Engineer: The target is a putative ribosomal protein L14 from Piroplasmida: MPLFKKFVEPGRLCLITYGPDAGKLCVIVDIVTNTRILVDGGMITGVERQQIPVTWIKLTDTKITLNRGAKTGTVGKAVKKFDALNAFKQTPLGKKLEIAERRKNLTDFERFKLSVAQKERRRLMREAGAGEA

The starting design is a 66-residue minibinder: PPPHRRPVRFIDYMPYRDGGEVRIILFIFDADVDPNSPAEIARVRAEARRAMRRRIREILRALAAQ

Structure prediction before any mutation:
Amino acid sequence: MPLFKKFVEPGRLCLITYGPDAGKLCVIVDIVTNTRILVDGGMITGVERQQIPVTWIKLTDTKITLNRGAKTGTVGKAVKKFDALNAFKQTPLGKKLEIAERRKNLTDFERFKLSVAQKERRRLMREAGAGEA
Amino acid sequence: PPPHRRPVRFIDYMPYRDGGEVRIILFIFDADVDPNSPAEIARVRAEARRAMRRRIREILRALAAQ
């Protein structure tokens, strides 16, 4: 059995998996109750300092040194000091998320190009008077 | 077909005293288990609770060293 070494604790980097900030990284700042935690990623990913249910997160192996209740600026400085985002990008989860994001952006660009082409085709059809009924 | 081992999420907590204040340690992990095996689930949960007790001792030891 593997050892259980990662806990919900101040300084733990986590991934939000549900709610309006789903898919974004943040840092656990404090434990509020057995069901709610305080997270902050405002200077990192734009996740505002907020309380969320503990079931909305996935823990990462990345942990920084952080006093409980640390303010947003302090959290941002600590993430930079320990290079936590780069450390996360080197993990299998971090690599998987980066690949998924690149695929999403490519699809959006391709969808946009198709939309422009379709608009231009419809305009040309109208100008040519192809409405012969 | 045979039962499948798959990720099951375990969530648990323990209280501890930090001076005069009650605080909690919180534990979340996914483990590959047979979700239809109460014995396997119980063993995994018991191991997690032992790990929580060890972590609490580490926390209290570190606070006492300050």
């Amino acid at each position: 059995m593997p050892l259980f070494k990662k806990f919900v604790e101040p300084g733990r980097l986590c991934l939000i998996t549900y709610g309006p900030d789903a898919g974004k990284l943040c840092v656990i700042v404090d434990i509020v109750t057995n069901t709610r935690i305080l997270v902050d990623g405002g200077m990192i990913t734009g996740v505002e300092r907020q309380q969320i249910p503990v079931t909305w997160i996935k823990l990462t192996d990345t942990k920084i040194t952080l006093n409980r209740g640390a303010k947003t600026g302090t959290v941002g400085k600590a993430v930079k000091k320990f290079d936590a985002l780069n450390a996360f990008k080197q993990t299998p989860l971090g690599k998987k998320l980066e690949i998924a994001e690149r695929r999403k952006n490519l699809t959006d660009f391709e969808r946009f190009k198709l939309s422009v082409a379709q608009k231009e085709r419809r305009r040309l059809m109208r100008e040519a008077g192809a409405g012969e009924a | 077909p045979p039962p499948h081992r798959r990720p099951v999420r375990f969530i648990d907590y323990m209280p501890y005293r930090d001076g005069g204040e009650v605080r909690i340690i919180l534990f979340i992990f996914d483990a590959d288990v047979d979700p239809n095996s109460p014995a396997e689930i119980a063993r995994v949960r018991a191991e997690a609770r032992r790990a929580m007790r060890r972590r609490i001792r580490e926390i209290l030891r570190a606070l006492a060293a300050q």

How does it sit on the target?

Analyst: The structures and outcomes here all come from computation rather than measurement. The binder's second strand runs through the middle of the interface, where its Leu26 forms a backbone hydrogen bond with target Val8. Binder Ile24, Leu26 and Ile28 cover a largely hydrophobic patch that includes target Val8, Ile31, Val54 and Leu59. The alternating residues, Ile25, Phe27 and Phe29, join the binder's helix around Phe4 and Phe7 in the target's N-terminal loop.

On the first strand, binder Arg9 hydrogen-bonds to the backbone of target Thr55 and Ile57, while binder Ile11 and Tyr13 meet target Val54 and Asn34. This is our working design until a mutant outperforms it.

Engineer: What does R55P do in the binder's helix?

Analyst: It ranks far worse. Binder Arg55 lies against target Phe7 and forms a salt bridge with target Glu9, whereas the proline mutant has no reliable predicted placement. Proline removes the charge and lacks the backbone hydrogen a helix needs, so both the interface and the fold may suffer.

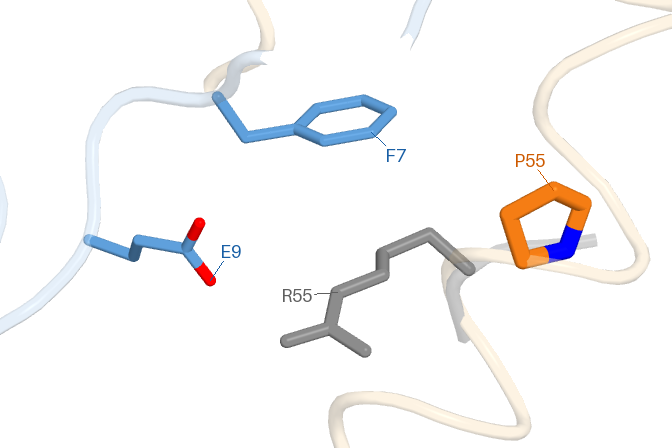
R55P laid onto the earlier design's pose, with the old side chain in gray, the new one in orange, and target Phe7 and Glu9 in blue. Throughout, dashed lines are the polar contacts of just the one model drawn; only those that persist from model to model count as bonds in the text.

Engineer: And E47R, in the same helix?

Analyst: That mutant scores far below the working design. Binder Glu47 rests against target Phe4, and with arginine the model cannot settle on a bound arrangement. A longer side chain of opposite charge may fit poorly beside the target's N-terminus, though that contact alone does not explain the drop.

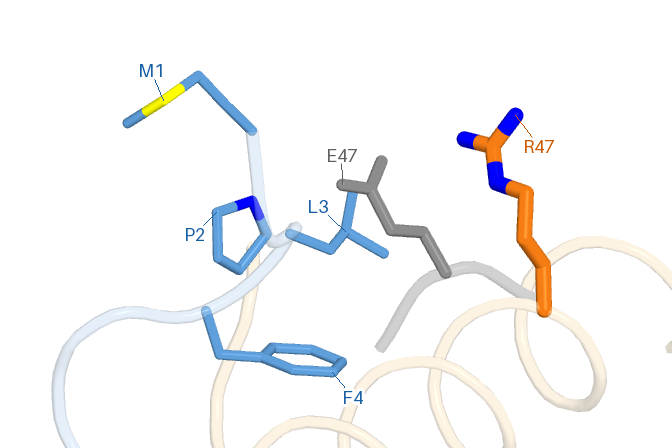
E47R beside target Met1, Pro2, Leu3 and Phe4.

Engineer: How does I24K fare on the second strand?

Analyst: It underperforms badly in silico. Binder Ile24 sits against target Ile31, Thr33 and Asn34, and the lysine mutant yields no dependable complex. The likely cost is putting a charge where a branched hydrocarbon shields the target's surface from water.

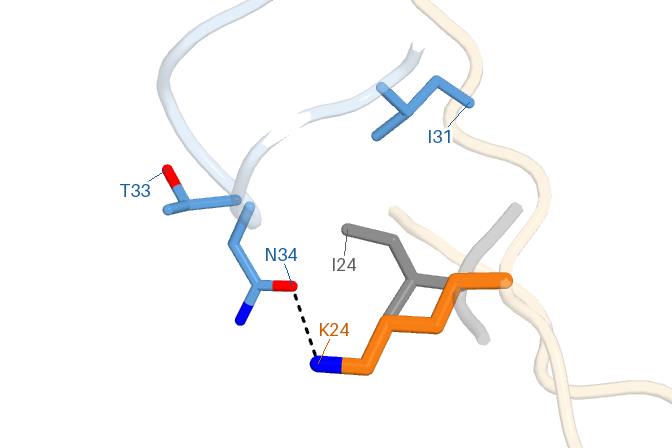
I24K with target Ile31, Thr33 and Asn34.

Engineer: What about L26I, further along that strand?

Analyst: It ranks better and becomes the working design. Like the leucine, binder Ile26 makes the backbone hydrogen bond to target Val8 and touches target Val8, Ile31, Asn34 and Val54. Elsewhere, binder Met52 now reaches target Phe7, and binder Arg55 comes near the similarly charged target Lys63. Since the partners at position 26 are unchanged, a plausible explanation is that isoleucine, branched at its beta carbon, better supports a strand.

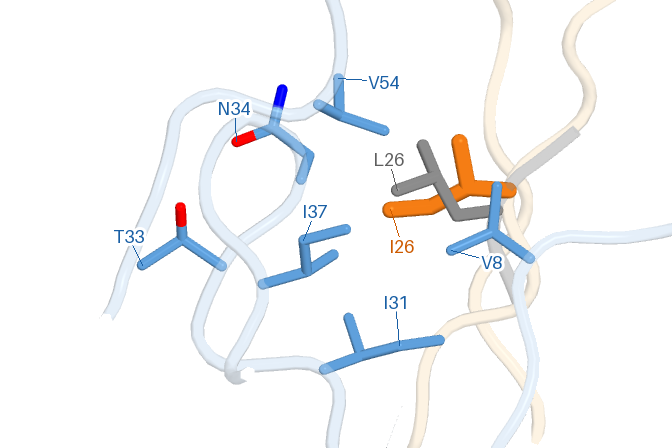
L26I among target Val8, Ile31, Asn34 and Val54.

Engineer: What happens with F27D next door?

Analyst: The mutant ranks far worse. Binder Phe27 contacts target Phe4 and Phe7, and with aspartate the docking becomes uncertain. A carboxylate beside those rings would probably lose water without gaining a partner, and aspartate is also a poor strand former.

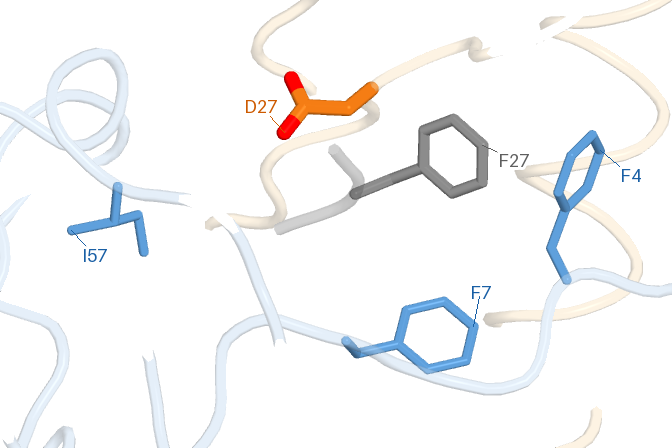
F27D laid onto the earlier design's pose, near target Phe4, Phe7 and Ile57.

Engineer: Back on the helix, how does A48M compare?

Analyst: It scores far below the working design. Binder Ala48 only grazes target Phe4, while methionine presses against it, so an added contact need not help. The larger side chain may crowd a region where binder Phe27 already meets the same ring.

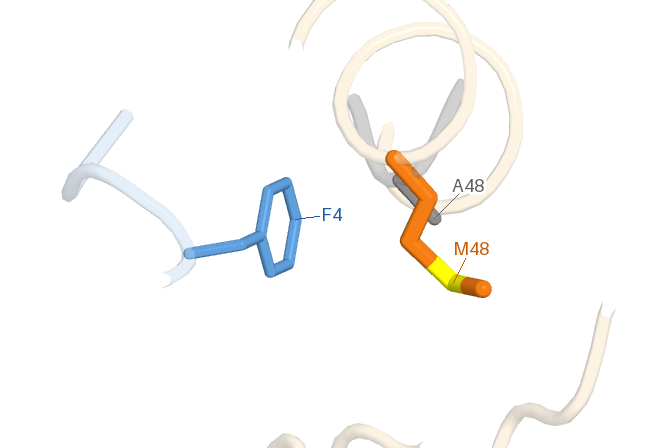
A48M next to target Phe4.

Engineer: And A48D at that position?

Analyst: This also ranks far worse. Alanine's slight contact with target Phe4 gives way to a complex that cannot be placed with confidence. Aspartate favors helices much less than alanine does, and its charge probably suits the aromatic neighbor poorly.

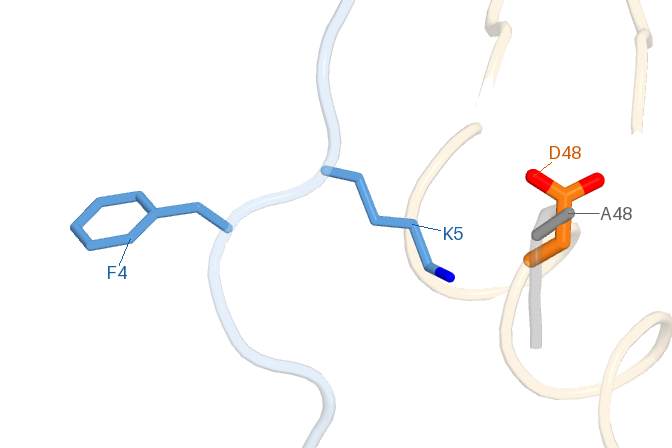
A48D near target Phe4 and Lys5.

Engineer: What does F27A do on the second strand?

Analyst: It outperforms the working design in silico, so it is carried forward with L26I. Binder Ala27 keeps the contact with target Phe7 and gives up the one with target Phe4, which now settles against binder Ala48. Removing the bulky ring may let the target's loop sit closer to the helix. Given the aspartate result, the position seems to prefer a side chain that is both small and nonpolar.

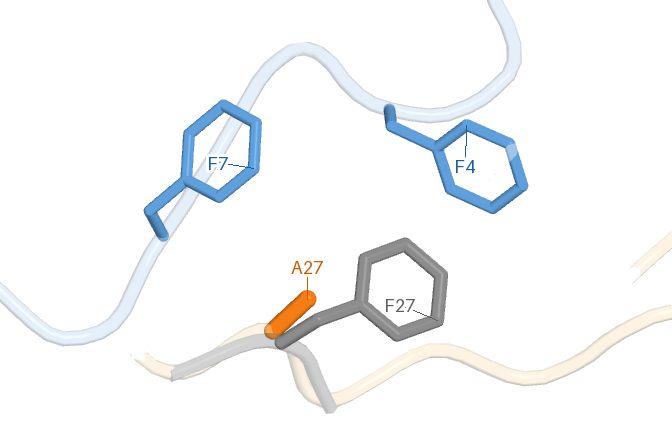
F27A with target Phe4 and Phe7.

Engineer: With Ala27 in the binder, what does A48M do?

Analyst: It ranks about level with the working design, which keeps Ala48. Either side chain contacts target Phe4, and the mutant loses the contact between binder Ile24 and target Thr33. The same replacement carries a large penalty when binder Phe27 is present, which supports the crowding interpretation: there now seems to be room for methionine, though no benefit from it.

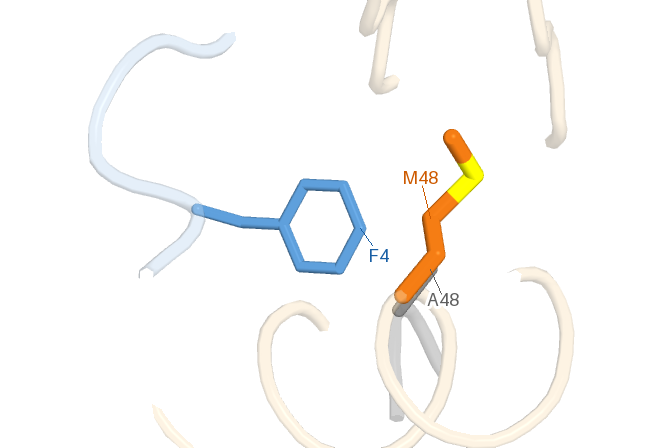
A48M beside target Phe4.

Engineer: How about I26K on the second strand?

Analyst: It underperforms by a wide margin in silico. Binder Ile26 supplies the backbone link to target Val8 and nestles among target Val8, Ile31, Asn34 and Val54. No convincing bound structure emerges with lysine, presumably because its charge would be buried in that mostly nonpolar patch.

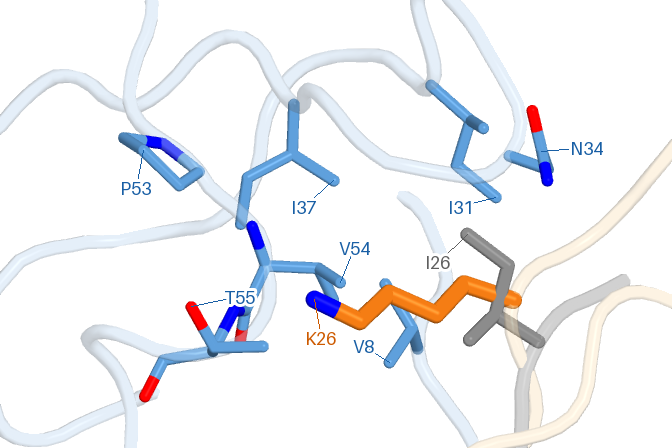
I26K laid onto the earlier design's pose, among target Val8, Ile31, Asn34 and Val54.

Engineer: What is the result of R55N in the helix?

Analyst: The mutant ranks far worse. Binder Arg55 touches target Phe7 and pairs with target Glu9, despite having target Lys63 nearby. With asparagine, the binder's position is unresolved. A short, neutral side chain probably cannot stand in for either the arginine's reach or its charge.

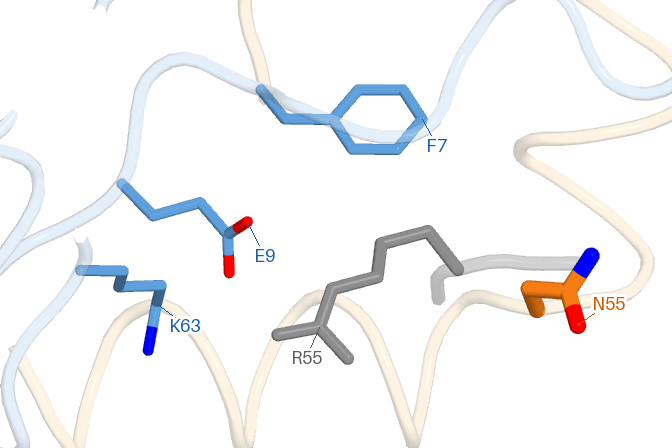
R55N laid onto the earlier design's pose, with target Phe7, Glu9 and Lys63.

Engineer: And I26N on the second strand?

Analyst: It scores far below the working design. Where isoleucine fits against target Val8, Ile31, Asn34 and Val54, asparagine gives no trustworthy arrangement. Asparagine is uncharged, so taken with the lysine result, this suggests that polarity itself is unwelcome at binder position 26.

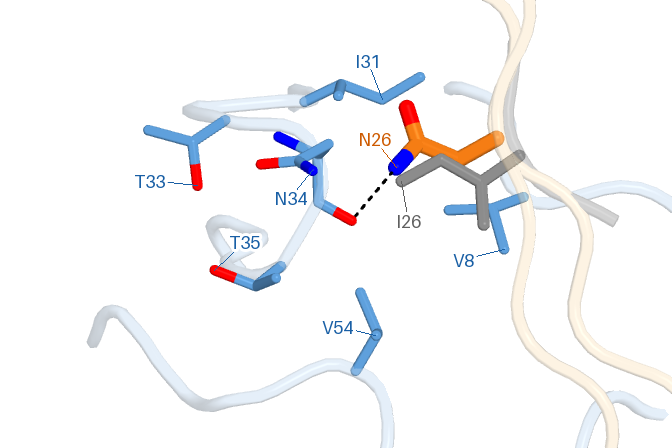
I26N near target Val8, Ile31, Asn34 and Val54.

Engineer: What about its neighbor, with I25L?

Analyst: That one scores above the working design and joins L26I and F27A. Binder Ile25 contacts target Phe7, and leucine keeps that contact while also reaching target Glu9. Leucine branches farther from the backbone, which may fill this space better. Position 26 favors the opposite swap, so local shape appears to matter as well as strand preference.

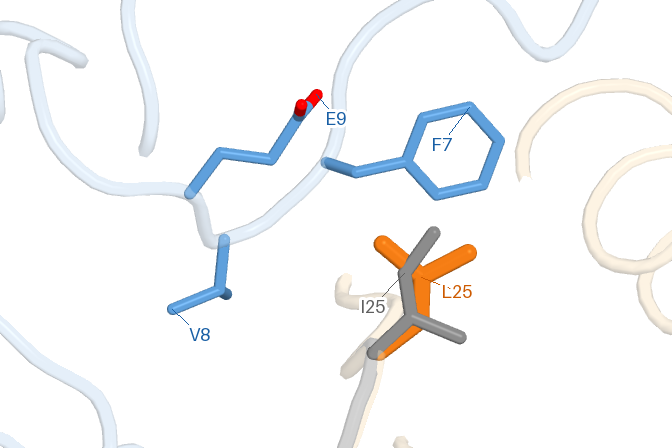
I25L beside target Phe7, Val8 and Glu9.

Engineer: How does R55M fare in the helix?

Analyst: It ranks far worse. Methionine still lies against target Phe7, but the salt bridge to target Glu9 disappears, and binder Met52 loses its own contact with that ring. Removing the like-charge pairing with target Lys63 does not compensate. This points to arginine's charge as an important part of its contribution.

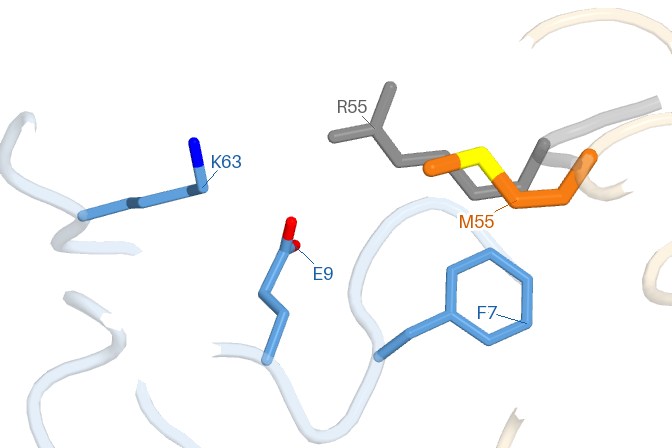
R55M with target Phe7, Glu9 and Lys63.

Engineer: What does F29G do on the second strand?

Analyst: It ranks better and is added to the working design. Binder Phe29 leans on target Phe4, whereas glycine only brushes target Leu3 and Phe4. In exchange, binder Phe10 gains contact with target Phe4, binder Ile28 with target Leu59, and binder Ala31 with target Leu3. As at position 27, removing a ring seems to let the surrounding surfaces close up.

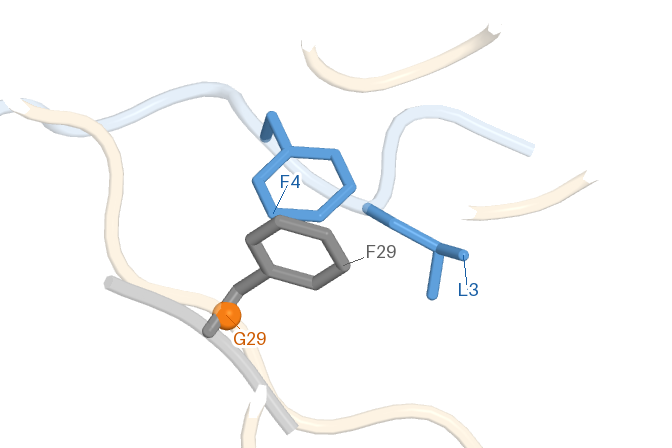
F29G near target Leu3 and Phe4.

Engineer: And F10Y, on the first strand?

Analyst: It underperforms heavily in silico. Binder Phe10 sits against target Phe4, and the tyrosine mutant has no reliable bound orientation. Tyrosine adds only a hydroxyl, so the tip of the ring may lie somewhere too tight or too nonpolar to accept one.

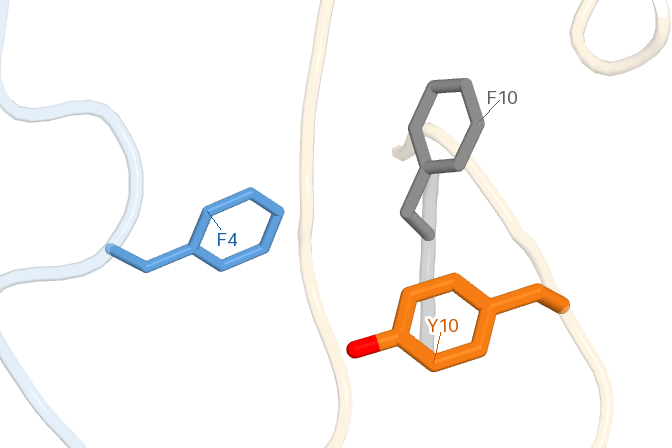
F10Y laid onto the earlier design's pose, beside target Phe4.

Engineer: What happens with A51W in the helix?

Analyst: The mutant scores far below the working design. Binder Ala51 contacts target Phe7 at this stage, while tryptophan meets target Phe4 and Lys5 instead. Binder Arg23 also loses its packing against target Arg68, as does binder Leu25 against target Glu9. The large ring probably pushes the surfaces out of their close fit.

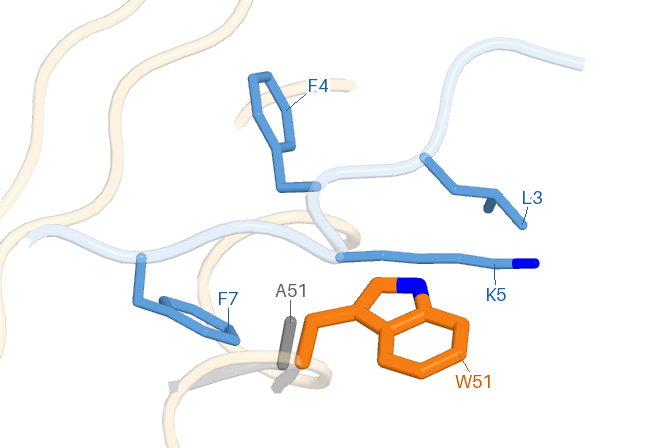
A51W among target Leu3, Phe4, Lys5 and Phe7.

Engineer: With Gly29 in the binder, how does R55M compare?

Analyst: Again it ranks far worse, so Arg55 stays. Methionine retains the contact with target Phe7 but cannot form the salt bridge to target Glu9. Packing is also lost between binder Arg23 and target Arg68, binder Leu25 and target Glu9, and binder Ile26 and target Val54. In both backgrounds, a long nonpolar side chain appears insufficient here.

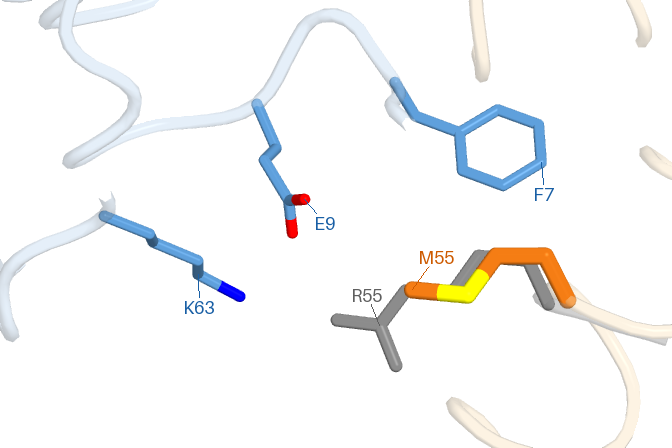
R55M beside target Phe7, Glu9 and Lys63.

Engineer: Which design ranks best overall?

Analyst: The one carrying I25L, L26I, F27A and F29G, which ranks far better than the start and has a confidently predicted interface. Its sequence is: PPPHRRPVRFIDYMPYRDGGEVRILIAIGDADVDPNSPAEIARVRAEARRAMRRRIREILRALAAQ

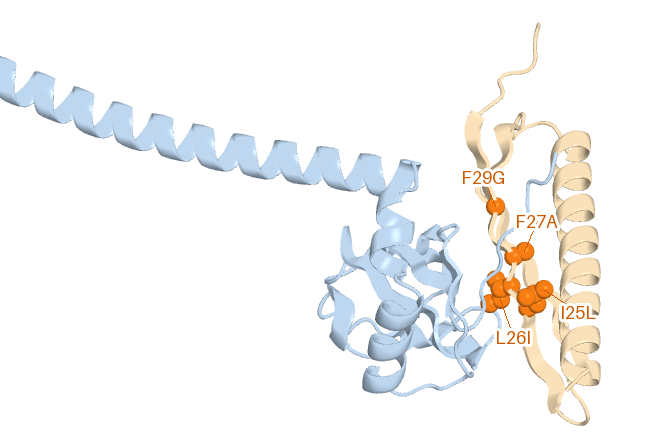
The whole final complex, with the target in pale blue, the binder in pale orange, and the side chains that differ from the start as orange spheres.

Engineer: What does this target want from a binder?

Analyst: The predictions favor a strand that hydrogen-bonds to the backbone of target Val8 and lays hydrophobic side chains from binder positions 24, 26 and 28 across the patch around target Val8, Ile31, Val54 and Leu59. Isoleucine is preferred at binder position 26 and leucine at 25. Binder Arg9, Ile11 and Tyr13 add contacts from the first strand, though no mutant tests them.

Around target Leu3, Phe4 and Phe7, the predictions favor leaving room. Small binder residues at 27, 29, 48 and 51 appear to let those side chains settle against a surface that includes binder Phe10, Ala31, Val44 and Met52. Two charged residues on the binder's helix also look worth keeping: Glu47, which in the final model hydrogen-bonds to the backbone of target Leu3, and Arg55, which both touches target Phe7 and pairs with target Glu9.

In the binder, the predictions disfavor charge at 24, 26, 27 or 48, added polarity at 10 or 26, arginine at 47, bulky rings at 27, 29 or 51, and every replacement tried for Arg55.